Engineer: The target is a flagellin from Erythrobacteraceae, possibly just one domain of it, and the binder is a 67-residue minibinder.

Target sequence: MMPLSQEAASAYRRVDLDARIEASSGEELTRICLEKAVDALGQALAAIEQRPGLVPQEPLSRAHGVVLWLARSVSADNPLSGPLTQFYGGIAATIARNLTRSSPLDLARARGDLKDLLDAARAG

Starting binder: MIPIYKMFDPEDPADRRKLLIFIIIGMAFFKRKISKGEPRRAIEQNFTEEEQRAAREFFRERGVDLD

Backbone model:
Amino acid sequence: MMPLSQEAASAYRRVDLDARIEASSGEELTRICLEKAVDALGQALAAIEQRPGLVPQEPLSRAHGVVLWLARSVSADNPLSGPLTQFYGGIAATIARNLTRSSPLDLARARGDLKDLLDAARAG
Amino acid sequence: MIPIYKMFDPEDPADRRKLLIFIIIGMAFFKRKISKGEPRRAIEQNFTEEEQRAAREFFRERGVDLD
């Protein structure tokens, strides 16, 4: 039979461990998703360069979905949640417009903005 | 007062760039706990007076006084 204090300590340790895993996974997953979005936009830009006027649906759709996920994954507890959500939303809208008509300049700027955010996240 | 990040149209490349600069400044301050002087200087170098007032309010609302 366990004493009541051991049951409380066990419950506390479980909660603390879950918080650590969740926090660690969130930052790492964010960097991975930023990398995936940057890579997908790079693939789209390479395709457009080879065939101007092409709308490379697969890499653009992939980048769009990843950026939407990033926008929805920003924690409300993050002091930068508002700015980040707005930023990701604008990137997603830019990609969405390019699903019907590609603009390599707009896509290159969006990719560069995501890359600079990724670089800033890696430096921390 | 309108929050600083809503002063920028994130679909406009130039405005999105300013929004990104603000985010990077904030990341440096809130995550790395860099001194107030560097964020204040970066805000002054990259934003208009109206945007600077909104930025200071953003930080004040989060417990940071840059003045």

Where do they meet?

Analyst: On a mostly helical target surface, with a hydrophobic patch around L80, P83, F87 and L117 beside the acidic D113 and D116. The binder's first helix lies across it, flanked by its opening loop and third helix. Every structure and outcome here is a computed prediction, with no laboratory measurement behind it.

Engineer: With the start as the running best, what does R16E/R17F do?

Analyst: It is predicted to diminish binding sharply. Both first-helix arginines form salt bridges with target D113, and R17 also reaches target D116. The mutant has no reliable placement. Removing two positive charges and adding a negative one probably suits this acidic patch poorly.

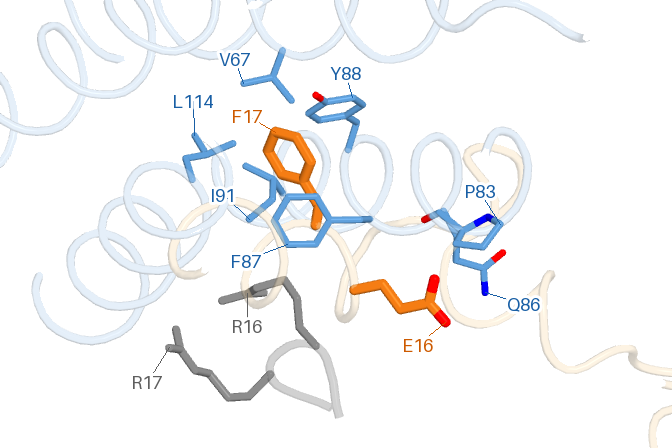
R16E/R17F overlaid on the earlier pose near target F87 and I91, with old side chains gray, new ones orange and target residues blue. These views use one predicted model apiece and draw its polar contacts as dashes; some don't hold up in repeat predictions, and the text doesn't count them.

Engineer: What about Y5N/R16I?

Analyst: Expected affinity is greatly reduced. Binder Y5, in the opening loop, lies against target G82, P83 and Q86. Binder R16, besides its salt bridge, touches target F87 and I91 and hydrogen-bonds to T94. Isoleucine cannot make those polar bonds, but the new arrangement is uncertain and either mutation could contribute.

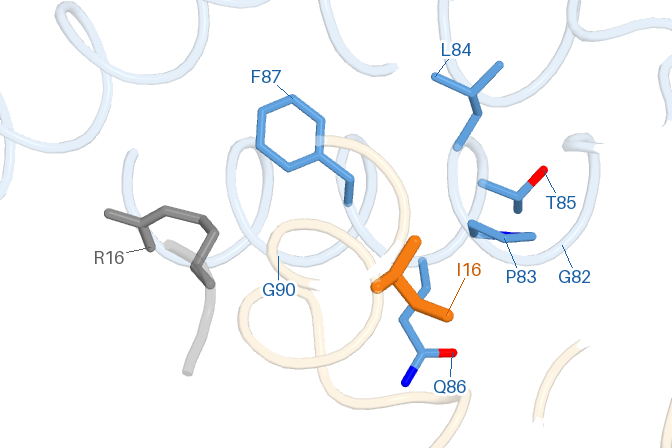
R16I superimposed on the earlier pose, with target Q86, F87 and G90.

Engineer: And F22I/K31Q, both in the first helix?

Analyst: The pair is predicted to diminish binding. Binder F22 rests on target P83, whereas isoleucine only grazes it and L80. Glutamine removes a positive charge near the target's own R31, but merely brushes target E27 and G124, where lysine sat against the latter. Lost packing may outweigh any relief from repulsion.

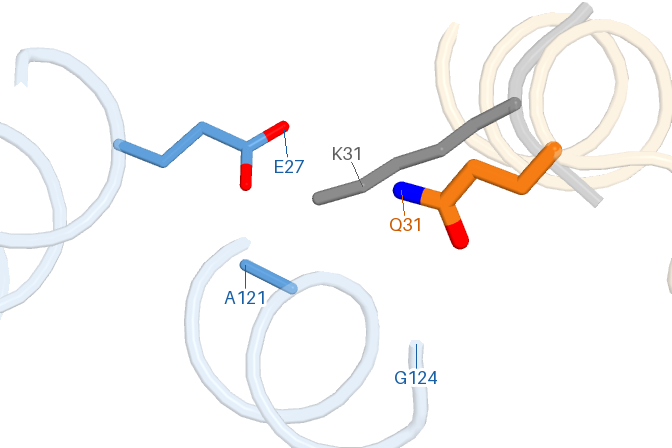
K31Q beside target E27, A121 and G124.

Engineer: How does R16W fare alone?

Analyst: It is expected to reduce affinity steeply, and no dependable complex emerges. Tryptophan offers ample surface for target F87 and I91 but no charge for D113. This isolates binder position 16 as important, probably for arginine's combination of slender reach and a charged tip.

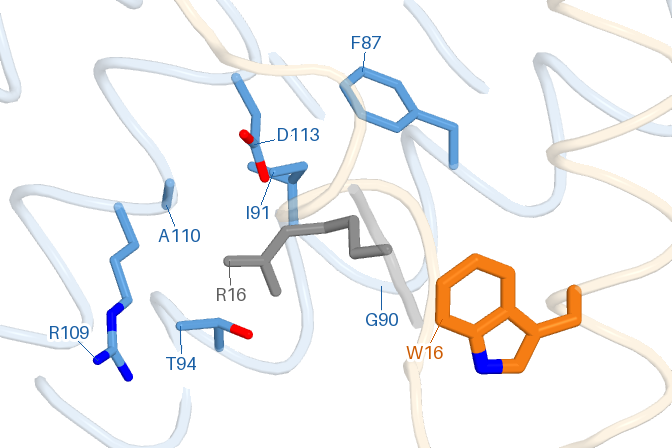
R16W placed on the earlier pose, among target F87, I91, T94 and D113.

Engineer: What happens with E11V/R17N?

Analyst: Predicted binding is again much diminished, with no trustworthy pose. In the running best, binder loop residue E11 touches target A93 and pairs with R97, while binder R17 pairs with both target aspartates. Neutral replacements cannot keep these salt bridges, though the two losses cannot be separated here.

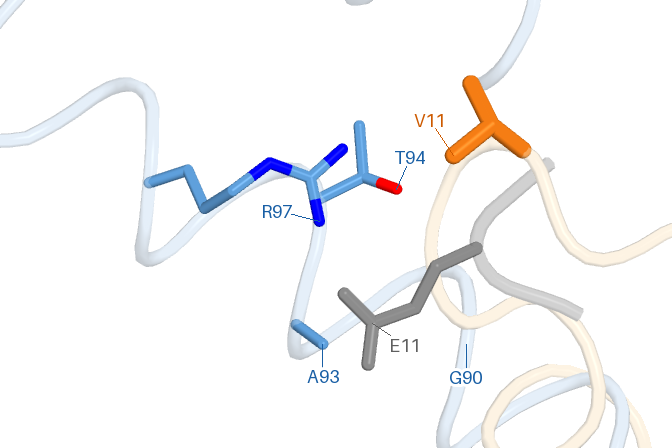
E11V overlaid on the earlier pose, near target A93 and R97.

Engineer: And R16Y/I23F?

Analyst: This mutant is expected to reduce affinity severely, and its placement is unresolved. Tyrosine lacks the charge that arginine offers target D113. Binder I23 nestles against target P83, L84 and F87, where phenylalanine might crowd, but losing the arginine could be explanation enough.

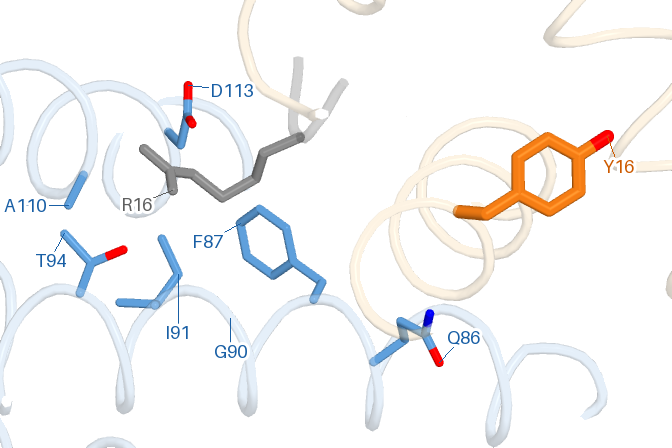
R16Y set on the earlier pose, with target F87, T94 and D113.

Engineer: What does Y5F/M27Y do?

Analyst: It is predicted to boost binding and becomes the running best. Binder F5 keeps tyrosine's contacts, including a backbone hydrogen bond to target Q86. In the first helix, Y27 covers target L80, L117, A120 and A121, as methionine does. Binder K31 gains a hydrogen bond to the backbone of target A121, which may help, but neither mutation can take sole credit.

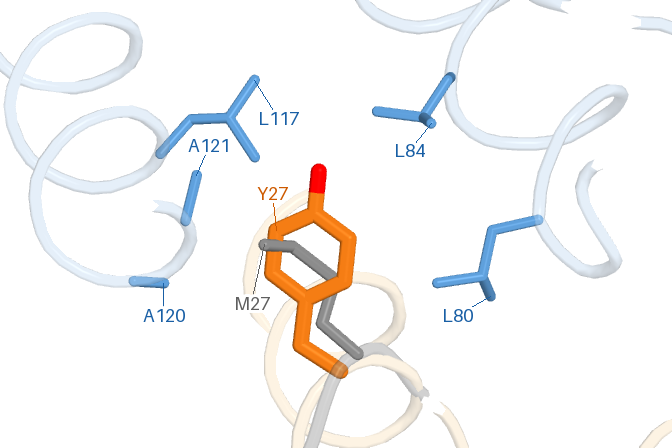
M27Y against target L80, L117, A120 and A121.

Engineer: And adding P39L, in the second helix?

Analyst: That is expected to enhance affinity, so the running best now carries Y5F/M27Y/P39L. The contacts do not explain it: neither residue steadily touches the target, and binder Y27 actually loses target L80, L117 and A120. Leucine generally suits helices better than proline, so an effect on the binder's fold is possible.

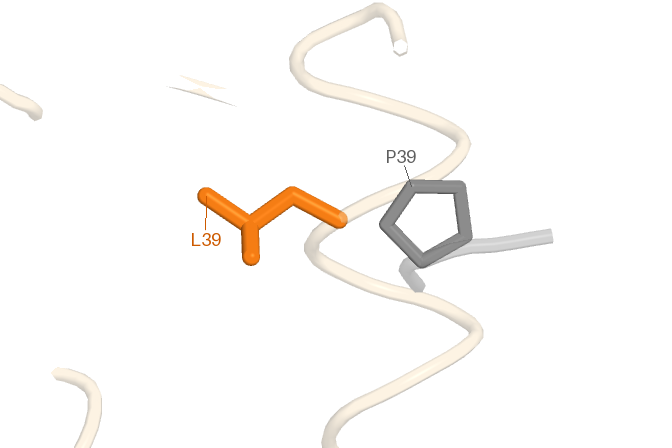
P39L, with no target residue close enough to draw.

Engineer: How about P10S/I23W?

Analyst: Together they diminish predicted binding. Binder loop residue P10 touches target Q86 and G90; serine gives up G90 but hydrogen-bonds to the Q86 backbone. Tryptophan keeps target L84 while trading P83 and F87 for L80 and L117. Binder F5 and F8 gain backbone hydrogen bonds to target Q86, apparently too little to offset the altered packing.

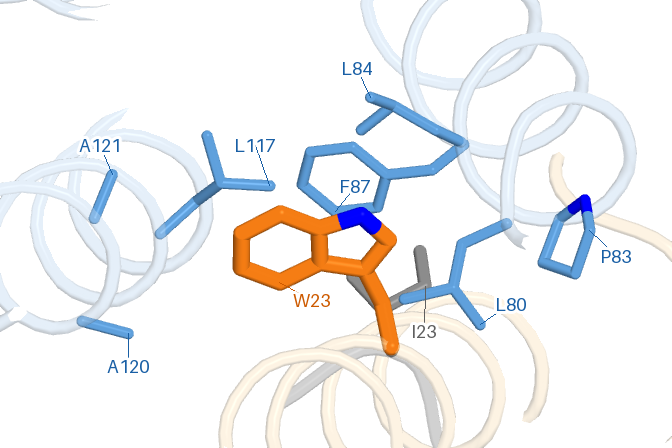
I23W among target L80, P83, L84, F87 and L117.

Engineer: What about L19Q?

Analyst: It is expected to reduce affinity. This first-helix leucine sits against target P83, Q86 and F87. Glutamine keeps F87 and hydrogen-bonds to Q86 but loses P83, suggesting that a polar bond is a poor exchange for hydrophobic coverage here.

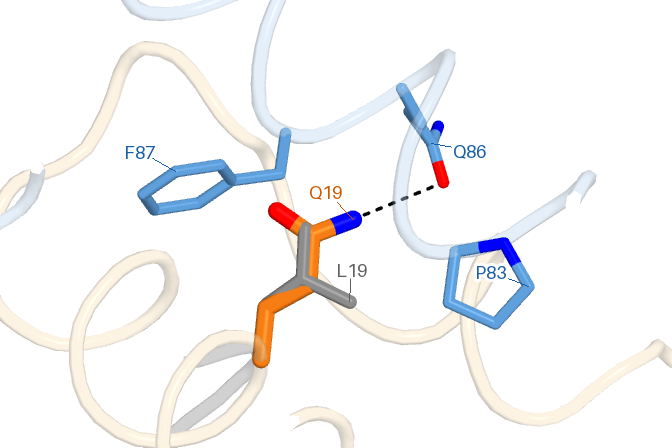
L19Q beside target P83, Q86 and F87.

Engineer: And F5Y/R62Q?

Analyst: Predicted binding is about the same, so the running best stands. Either ring lies against target G82, P83 and Q86. In the binder's third helix, glutamine still touches target P79 but loses arginine's hydrogen bond to its backbone, so that bond appears dispensable.

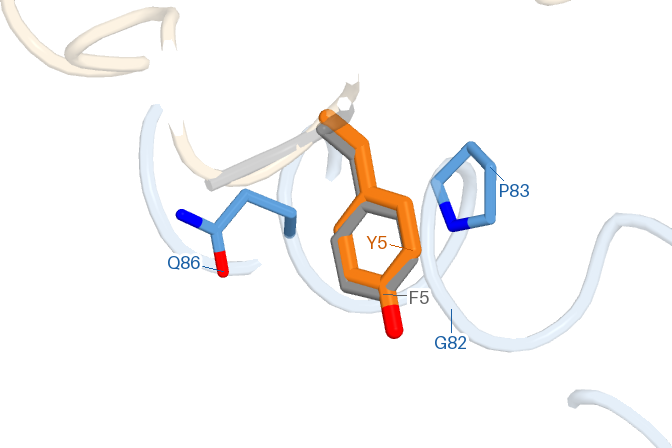
F5Y against target G82, P83 and Q86.

Engineer: What comes of L19F/K31T?

Analyst: The combination is predicted to diminish binding. Phenylalanine retains target P83 and Q86 but loses F87, despite being larger than leucine. Binder K31 forms a salt bridge with target E27 in the running best, whereas threonine makes no lasting contact. Either loss could matter.

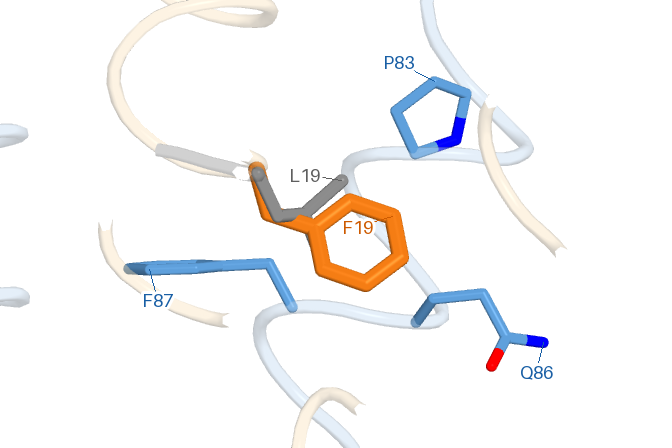
L19F near target P83, Q86 and F87.

Engineer: And Y27P?

Analyst: It is expected to reduce affinity drastically. Tyrosine touches target A121, while proline touches L80 instead. Elsewhere, binder F22 gains target L80, binder I23 gains target L117, and binder R62 stops packing against target P79. Proline lacks a backbone amide hydrogen and may distort the first helix, shifting the interface.

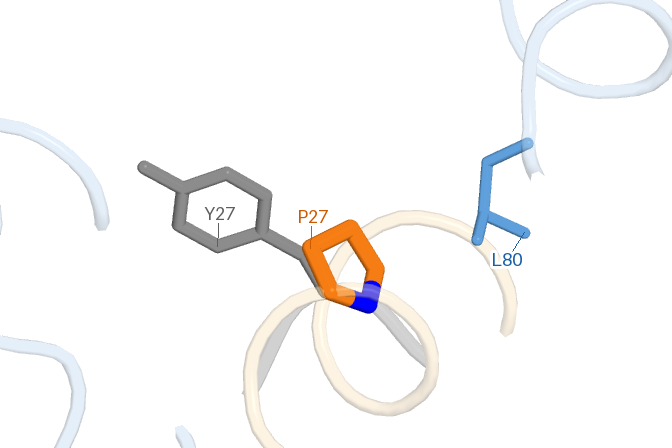
Y27P near target L80, with the old binder overlaid on the new pose.

Engineer: What if that position returns to methionine, with Y27M?

Analyst: Expected affinity hardly changes, and the running best keeps tyrosine. Methionine reaches target L80, L117 and A120 as well as A121, while binder K31 loses its salt bridge with target E27. These effects may cancel.

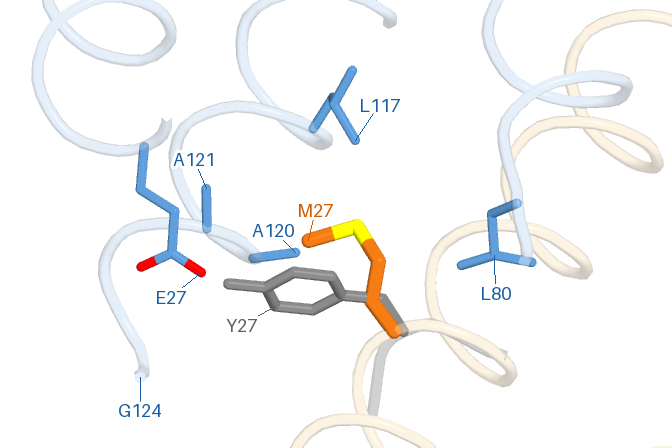
Y27M with target E27, L80, L117, A120 and A121.

Engineer: How does M1S/F5Y compare?

Analyst: It leaves predicted binding essentially level and is not carried forward. Neither methionine nor serine at the binder's first position holds a target contact. Both rings again meet target G82, P83 and Q86, so the hydroxyl seems to matter little.

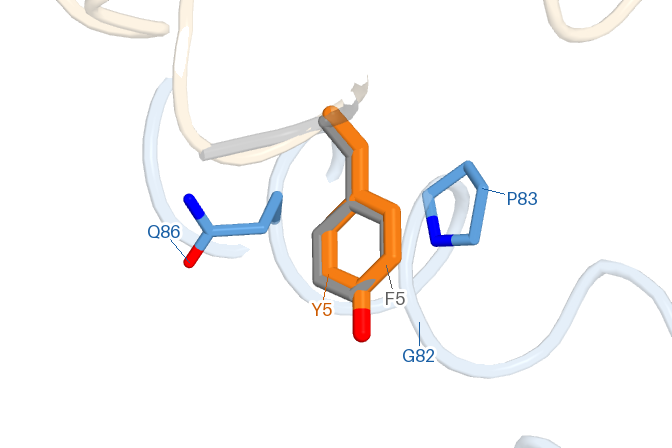
F5Y by target G82, P83 and Q86, with the old binder superimposed on the new pose.

Engineer: And E11Y/Y27L?

Analyst: Affinity is expected to stay similar, so the running best remains. Binder Y11 keeps target A93 and adds G90, giving up the R97 salt bridge. Binder L27 touches target L80 in place of A121. Binder P10 also loses target Q86, and binder K31 loses target E27. Both salt bridges seem expendable in this combination.

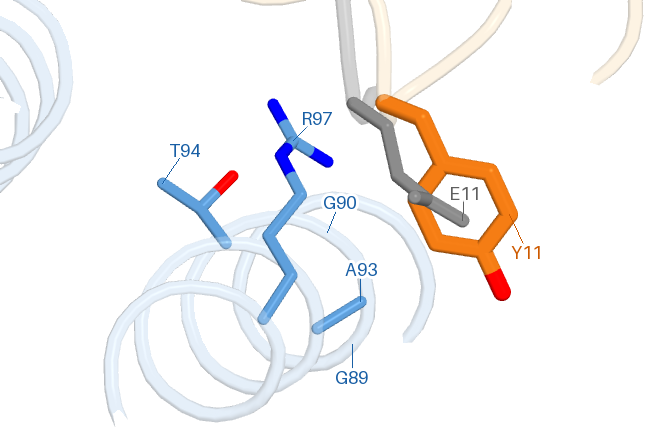
E11Y near target G90, A93 and R97.

Engineer: What does P13Q/F58M do?

Analyst: It is predicted to diminish binding. In the first helix, glutamine touches target R109 just as proline does. Third-helix F58 presses against target L80 and P83, whereas methionine only skims them and P79. The missing ring is a plausible cause, though it is not isolated.

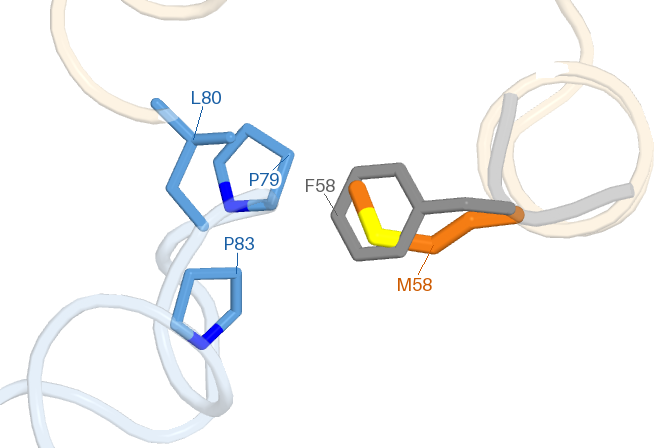
F58M beside target P79, L80 and P83.

Engineer: What about L20K?

Analyst: Predicted binding is roughly unchanged, and leucine stays. That first-helix leucine touches target F87, D113 and L117. Lysine keeps the first two and forms salt bridges with target D113 and D116, but binder R17 loses both of its own. The charge pairing seems simply to change hands.

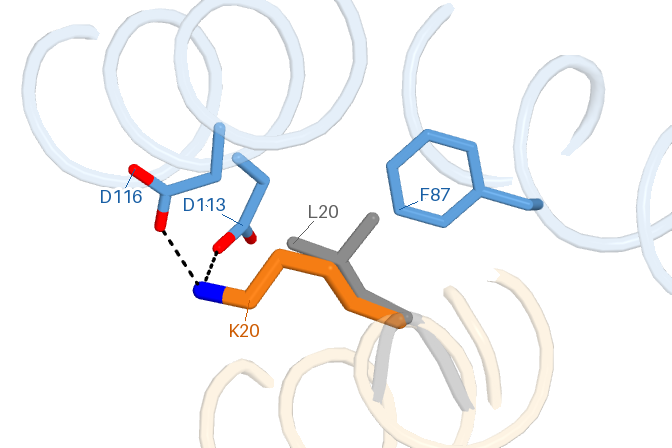
L20K with target F87, D113 and D116, the old binder overlaid on the new pose.

Engineer: And K6R/P10V, in the opening loop?

Analyst: Expected affinity holds about steady, and neither mutation is kept. Arginine, like lysine, only brushes target Q86. Valine preserves proline's contacts with target Q86 and G90, suggesting that another compact nonpolar side chain can serve.

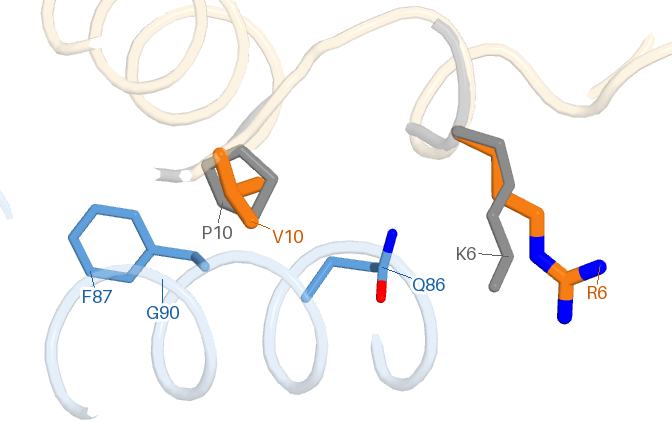
K6R/P10V near target Q86, F87 and G90.

Engineer: Which design is best overall?

Analyst: The one carrying Y5F/M27Y/P39L, which together are predicted to boost binding greatly over the start.

Final binder: MIPIFKMFDPEDPADRRKLLIFIIIGYAFFKRKISKGELRRAIEQNFTEEEQRAAREFFRERGVDLD

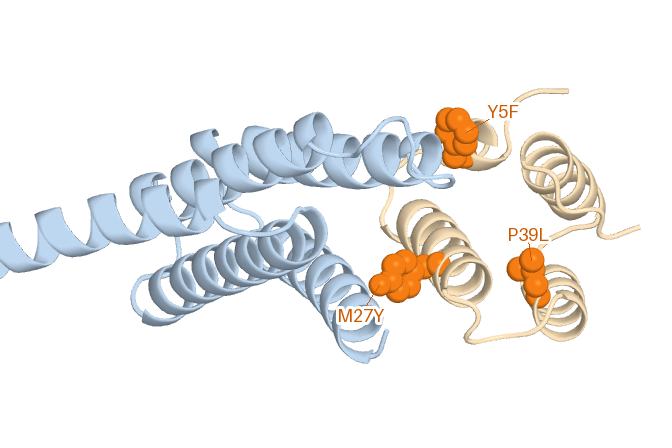
The whole final complex, with the target pale blue, the binder pale orange and the side chains changed by Y5F/M27Y/P39L as orange spheres.

Engineer: So what does this target want from a binder?

Analyst: The predictions favor arginine at binder position 16, spanning target F87, I91, T94 and D113, plus a positive charge for target D113 and D116, supplied by binder R17 or alternatively K20. For the hydrophobic patch, they favor aliphatic L19 and I23 and aromatic F22 and F58 on the binder, although only L19 is tested alone. Binder L39 is favored without steady target contact.

On the binder, they tolerate phenylalanine or tyrosine at 5, proline or valine at 10, and tyrosine, methionine or leucine at 27. They argue against replacing R16, neutralizing E11 and R17 together, putting proline at 27, or trading hydrophobic packing for extra hydrogen bonds.